The target was a bacterial polyketide cyclase/dehydrase.

Target sequence: MSFVLEHSVEIAAPAATVWAVLTDFDNYGQWNPFVPRASSRLEPGAPIDMDVALRGGKLRRQREFINRVDPGRAFSYSMKPAPLGLLRSVREQSVTPSGPGTCHYASHFQIDGPLSPVVSALLGKDLRRGFDEMAASLKSHAEHLAGGAKHTPLIGR

Starting minibinder sequence: SALIEGYTPAEEAAFRRPGAPLLDWIFSDGGGRTEEEQDAEFLRALAIFLTGYRELQRRRRRRRR

This is the structural model for those sequences.
Amino acid sequence: MSFVLEHSVEIAAPAATVWAVLTDFDNYGQWNPFVPRASSRLEPGAPIDMDVALRGGKLRRQREFINRVDPGRAFSYSMKPAPLGLLRSVREQSVTPSGPGTCHYASHFQIDGPLSPVVSALLGKDLRRGFDEMAASLKSHAEHLAGGAKHTPLIGR
Amino acid sequence: SALIEGYTPAEEAAFRRPGAPLLDWIFSDGGGRTEEEQDAEFLRALAIFLTGYRELQRRRRRRRR
Repeated sequence: MSFVLEHSVEIAAPAATVWAVLTDFDNYGQWNPFVPRASSRLEPGAPIDMDVALRGGKLRRQREFINRVDPGRAFSYSMKPAPLGLLRSVREQSVTPSGPGTCHYASHFQIDGPLSPVVSALLGKDLRRGFDEMAASLKSHAEHLAGGAKHTPLIGR
Repeated sequence: SALIEGYTPAEEAAFRRPGAPLLDWIFSDGGGRTEEEQDAEFLRALAIFLTGYRELQRRRRRRRR
């Protein structure tokens, strides 16, 4: 009665850098192929609005709600629960320092309820691919920012 | 067009892919609807899923037997 997707990756960038990327929702379109647009106040109970890229390139709007925020470390959100406990979701993303200039990113996604096998059958491949691409792109983008910190931006000069 | 009991033509078209209304509910911004309206939409989407699945099974049995 549950469907779980987990991904973790070591990132050669400080945890603060990765956290800043993860919470800079206005710039998701710069790096995130799975969620190219997001918006949230990032506070418990507040909505998080997302455009989610599914198979075929179609963007689907999705509103979920922030469960909790541990600043600099983690945040979690869930869909509006379906009635009668038929379907519930949770997503949690976390960033933990793992050494000098490095951190561990982890993503946990879970769907629960009697209808979770239906959602897994209909969306499981798309979700797995999307979360995989998001984690890989987060790593690449954050490492570029960390390695590029020695570069002076030329825009505006 | 002939409707299955209590469904519009658009809802009957969903019987070809009976999970699509459930997915549409999951990928929704609420559209300014109350929590009660959203719950009712979910239950309608579930009804379409169950009815469409039975209709697909009925058609498969007639075609193969």

All structures and outcomes described here are computed predictions about the interface, not laboratory measurements.

## Mutant 1

Two binder mutations, G to K at position 31 and F to L at position 42, gave a predicted gain, and this mutant became the parent sequence. In helix 2, F42 had rested against target A82, P83, L86 and L115, whereas leucine reached only P83. Loop position 31 made no stable contact in either form. Binder S1 and L3 gained contacts around target P117 and A121, while binder F27 lost target V52 and binder S28 lost its backbone hydrogen bonds to target R61 and R63. Neither mutation could be credited alone.

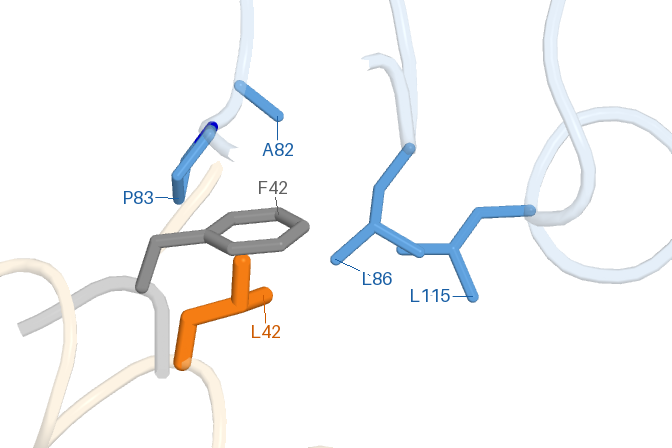
F to L at position 42 is shown beside target A82, P83, L86 and L115, with the old side chain gray, the new one orange and target residues blue. In every panel, a dashed line is a polar contact in that particular model; the text follows the consensus of the predictions, so the two can differ.

## Mutant 2

Changing E to A at position 36 produced a large predicted loss. Binder E36, in helix 2, had no persistent target contact, yet the mutant could not be placed reliably on the target. The contacts did not explain this result.

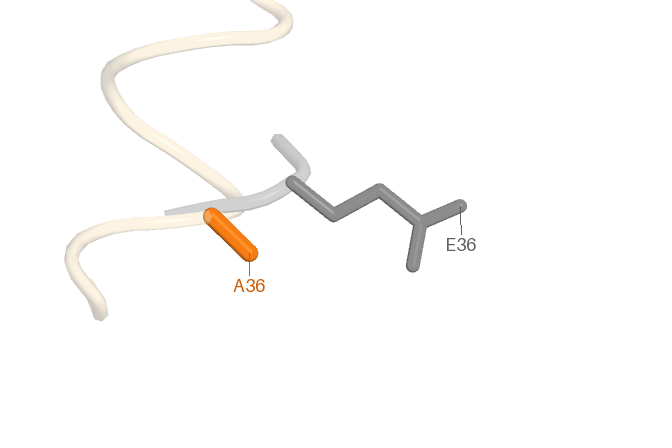
E to A at position 36, with no target residue near enough to draw.

## Mutant 3

With F to E at position 27, the binder ranked far lower than the parent sequence. This loop phenylalanine had lain against target L54, R60, Q62 and L123, and no dependable binding arrangement emerged with glutamate. Despite the nearby arginine, a carboxylate was probably a poor substitute for a ring that could cover the target's leucines.

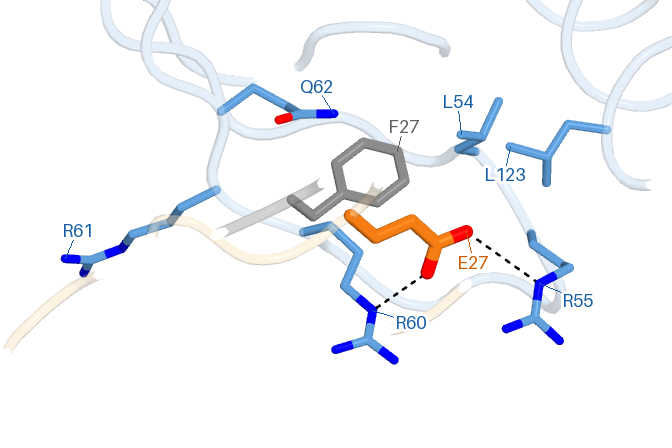
F to E at position 27, among target L54, R55, R60, R61, Q62 and L123.

## Mutant 4

The mutant carrying F to W at position 15 and F to G at position 27 was predicted to bind much more weakly. In helix 1, W15 kept the contact with target A121 but lost L122. G27 formed a backbone hydrogen bond with target R63 but gave up all of the ring's packing, and binder I26 lost target V119. Reduced hydrophobic burial was a likely cause, although the mutations were not tested separately.

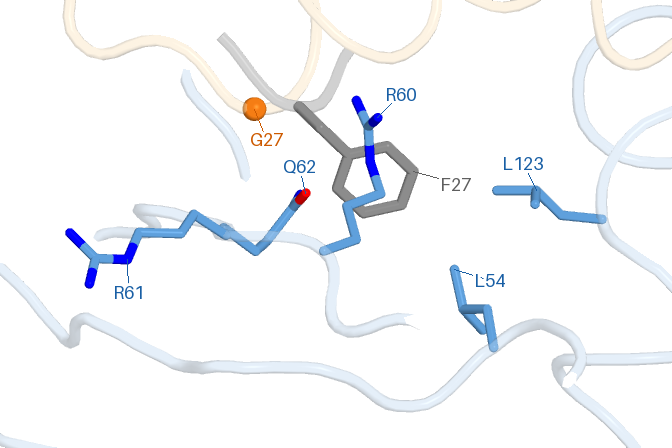
F to G at position 27, with target L54, R60, R61, Q62 and L123.

## Mutant 5

Mutation of E to Q at position 12 led to a large predicted loss. E12, in helix 1, had formed a salt bridge with target K125, which neutral glutamine cannot do. The mutant's placement was too uncertain, however, to show whether that bridge was what mattered.

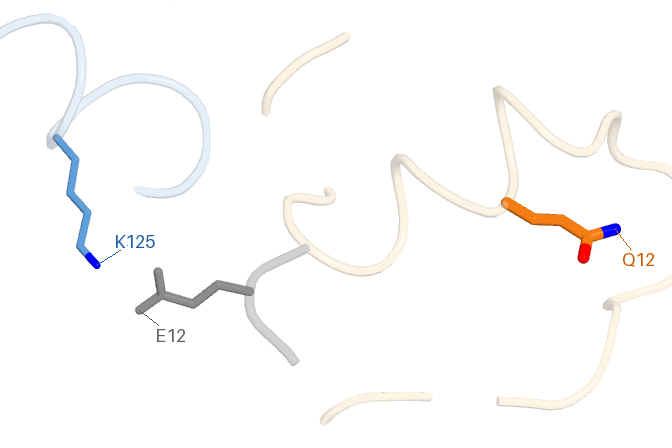
E to Q at position 12, overlaid on the parent structure near target K125.

## Mutant 6

Combining L to Q at position 3 with D to R at position 39 gave a mutant that ranked far lower. L3, in the N-terminal loop, had contacted target P117 and V118, and D39, in helix 2, had contacted target P83. No reliable complex was obtained for the mutant. Either a polar group on a nonpolar patch or a bulky charge reversal could have been responsible.

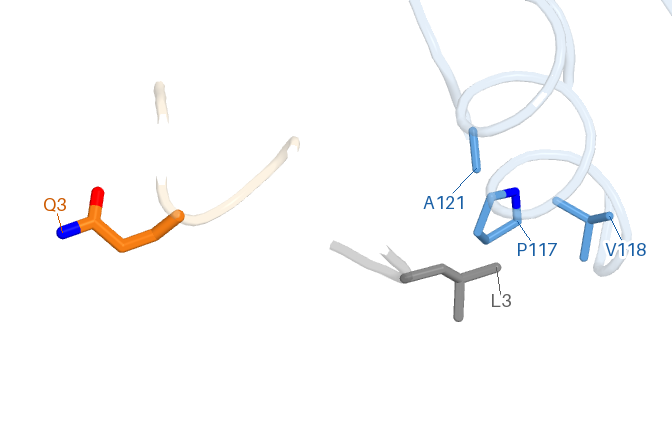
L to Q at position 3, overlaid on the parent structure beside target P117, V118 and A121.

## Mutant 7

After a change of F to V at position 15, the binder was predicted to bind far more weakly. F15 had extended from helix 1 to target A121 and L122, and with valine the binding mode was poorly defined. Valine may have been too short to cover this surface, and its beta branching is also less favorable in a helix.

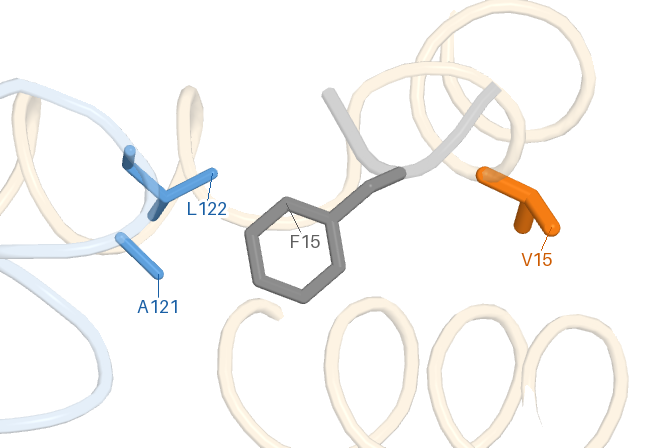
F to V at position 15, overlaid on the parent structure beside target A121 and L122.

## Mutant 8

The mutant with P to I at position 18 ranked higher and became the parent sequence. Neither residue made lasting contact with the target, and the salt bridge from binder E12 to target K125 disappeared, indicating that it was dispensable here. Replacing proline, which lacks a backbone amide hydrogen, may have steadied helix 1, but the contacts themselves offered no explanation.

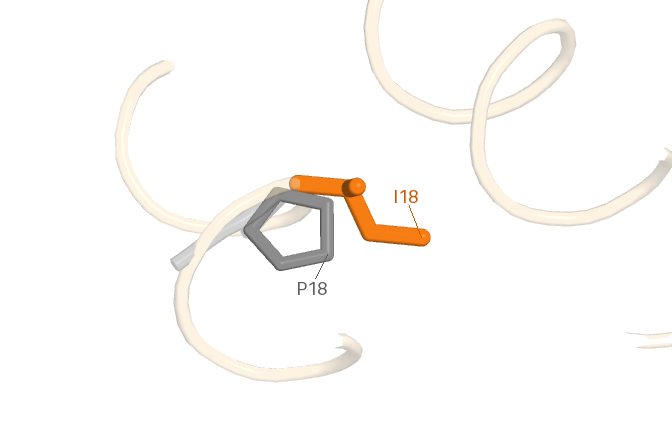
P to I at position 18, with no target residue within drawing distance.

## Mutant 9

Changing E to Q at position 35 brought a predicted gain, and the mutation was kept in the parent sequence. E35, in helix 2, had packed against target K80 and formed a salt bridge with it, whereas Q35 only grazed target P81. Binder W25 and S28 now made backbone hydrogen bonds to K80, and W25 also packed against it. Removing the charge may have freed this lysine to engage those residues.

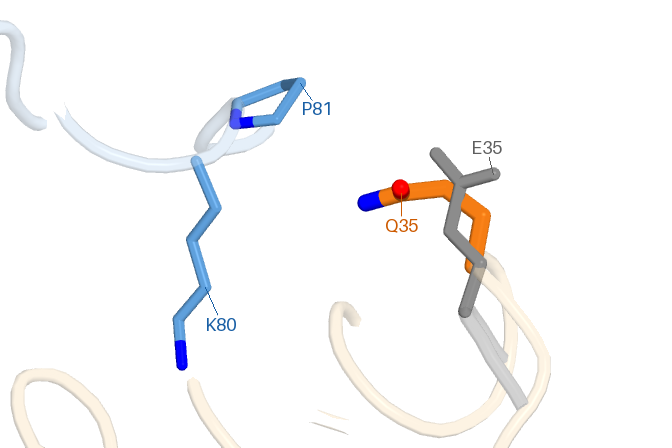
E to Q at position 35, near target K80 and P81.

## Mutant 10

Together, L to F at position 42 and R to E at position 44 left the ranking essentially unchanged, and neither was kept. L42 had by now come to touch target A82 as well as P83, and phenylalanine added L86, L87 and L115. Binder L43 and L46 also reached target P83 and L115, respectively. Position 44, likewise in helix 2, had no regular target partner with either charge. The broader packing brought no net predicted benefit.

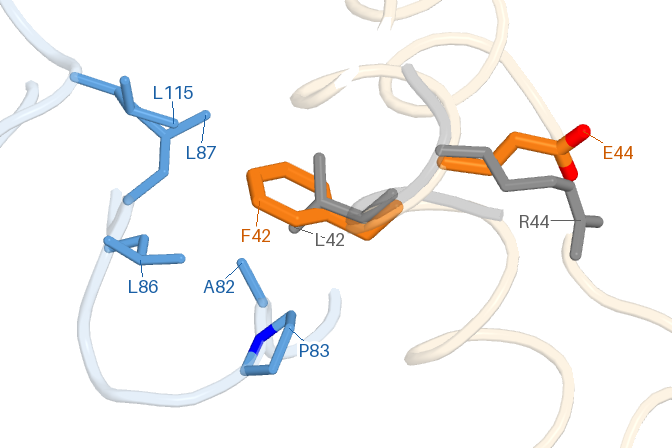
L to F at position 42 and R to E at position 44, with target A82, P83, L86, L87 and L115.

## Mutant 11

Pairing F to E at position 15 with Q to W at position 38 caused a large predicted loss. E15 only brushed target A121 and L122, where phenylalanine had packed. In helix 2, W38 met target P83, replacing a marginal contact with K80. The binder shifted: its W25 moved from target M79 to P83, its F49 gained target L122, and its S1 and L3 lost target A121 and V118, respectively. A charge on the nonpolar patch plausibly contributed, although the bulky tryptophan could also have done so.

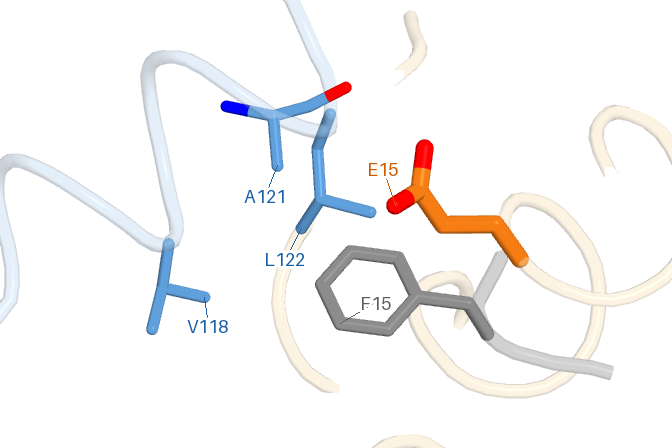
F to E at position 15, beside target V118, A121 and L122.

## Mutant 12

With F to L at position 49, the binder was predicted to bind more weakly. Both side chains reached target V118 from helix 2. Binder L42 lost target A82, while binder L46 gained target L115 and binder S1 hydrogen bonded to the backbone of target P117. These exchanges did not clearly explain the loss, though leucine may have covered V118 less fully than a ring.

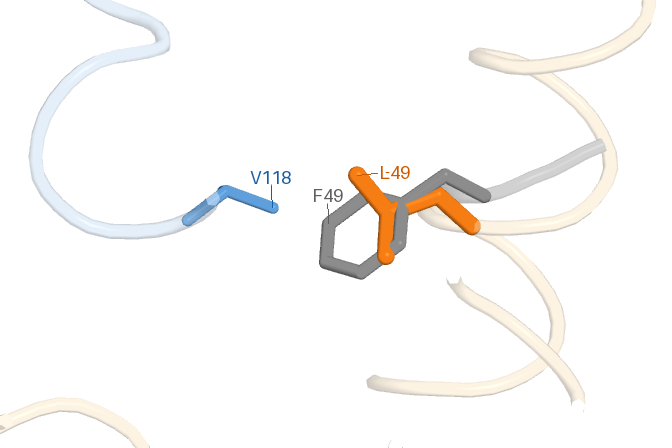
F to L at position 49, next to target V118.

## Mutant 13

A mutant with L to F at position 42 and R to A at position 54 ranked about level with the parent sequence, which was retained. Phenylalanine again extended the packing from target A82 and P83 to L86, L87 and L115. Position 54, further along helix 2, made no consistent target contact as either arginine or alanine.

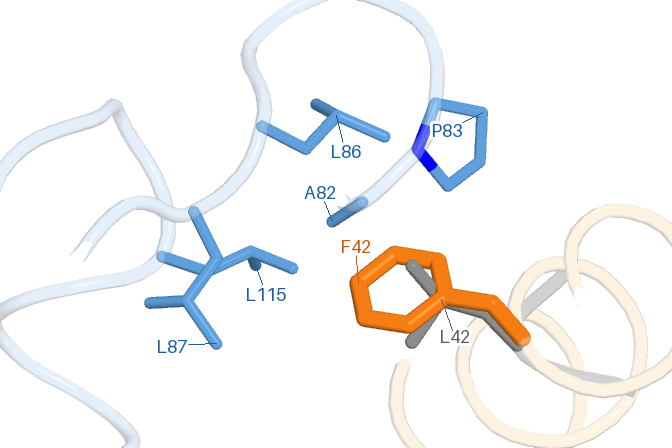
L to F at position 42, among target A82, P83, L86, L87 and L115.

## Mutant 14

Mutation of K to E at position 31 made little difference to predicted binding and was not carried forward. The loop lysine had sat near target R63, a like charge, while glutamate found no stable partner. Any repulsion from the lysine therefore appeared to cost little.

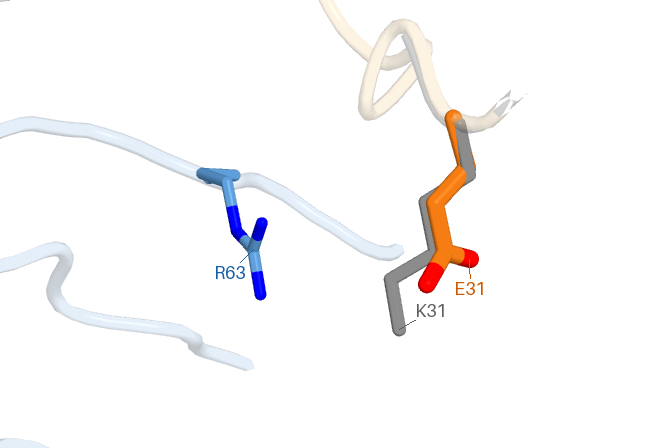
K to E at position 31, near target R63.

## Mutant 15

Changing F to Y at position 49 gave neither a clear predicted gain nor a loss, and phenylalanine was kept. Tyrosine preserved the contact with target V118, although binder L3 lost target P117. Taken with the leucine mutant, this suggested that the site preferred an aromatic ring and tolerated a hydroxyl.

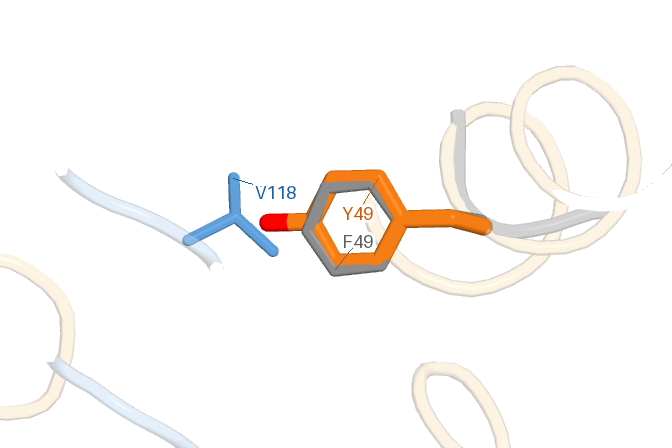
F to Y at position 49, next to target V118.

## Mutant 16

On its own, L to F at position 42 ranked about the same as the parent sequence and was not adopted. The ring once more added target L86, L87 and L115, with further packing by binder L43 and L46. Leucine and phenylalanine thus seemed interchangeable in this background, which implied that the mutations at positions 44 and 54 had also been close to neutral.

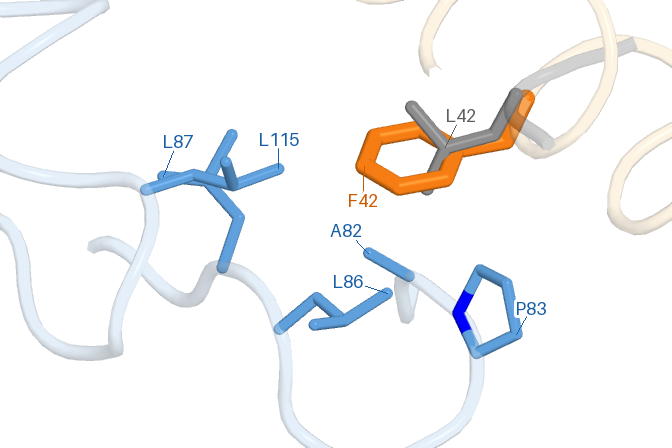
L to F at position 42, facing target A82, P83, L86, L87 and L115.

## Mutant 17

The mutation E to D at position 5 left predicted binding much as it was, and the parent sequence stood. Neither side chain engaged the target steadily from this loop, so shortening it while keeping the charge probably disturbed little.

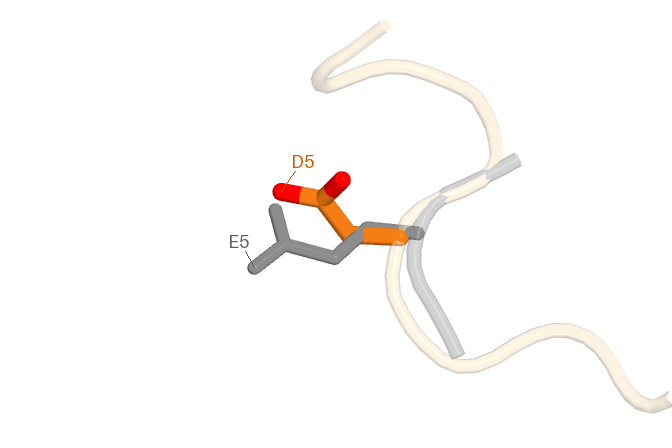
E to D at position 5, with no target residue close enough to show.

## Mutant 18

The mutant with I to Q at position 26 ranked lower. At the end of helix 1, I26 had nestled against target L87 and V119, whereas glutamine contacted target M79. Binder W25 gained target L87 but lost M79 and K80, including its hydrogen bond, and binder Q35 bonded to K80 instead. The polar amide probably suited the hydrophobic site poorly and displaced the neighboring tryptophan.

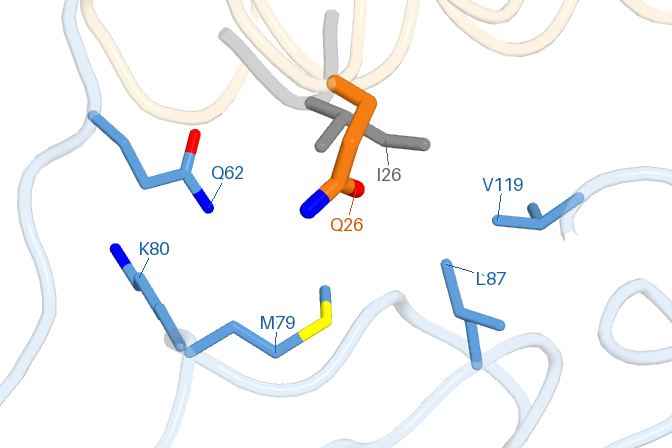
I to Q at position 26, with target Q62, M79, K80, L87 and V119.

## Final design and target preferences

The best design was mutant 9, which ranked far higher than the starting sequence and had a confidently predicted interface. It carried G to K at position 31, F to L at position 42, P to I at position 18 and E to Q at position 35.

Final sequence: SALIEGYTPAEEAAFRRIGAPLLDWIFSDGKGRTQEEQDAELLRALAIFLTGYRELQRRRRRRRR

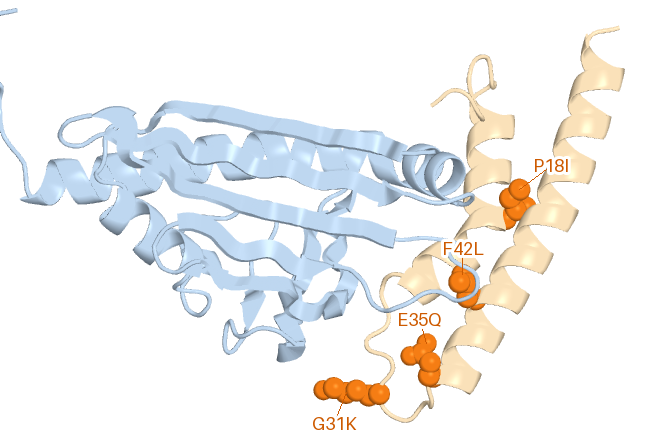
The whole final complex, with the target pale blue, the binder pale orange and side chains that differ from the start as orange spheres.

The predictions favored a largely hydrophobic interface. Binder F27 supplied an aromatic ring against target L54, R60 to Q62 and L123, and binder I26 a nonpolar side chain against target L87 and V119. Along the target helix, phenylalanine was preferred at binder position 15, facing A121 and L122, and either phenylalanine or tyrosine at position 49, facing V118. At position 42, leucine or phenylalanine served about equally against target A82 and P83. Neutral glutamine was favored over glutamate at position 35, with target K80 engaging binder W25 and S28, and isoleucine over proline at position 18. Packing by binder L3, L23 and W25 and the salt bridge from binder D24 to target R60 were also part of the modelled interface, but were not tested individually.

The predictions disfavored smaller or polar side chains at binder positions 15, 26 and 27, and loss of the ring at position 49. They also favored keeping binder E12 and E36, for reasons the contacts left unclear. An added contact or salt bridge was not in itself a sign of tighter predicted binding.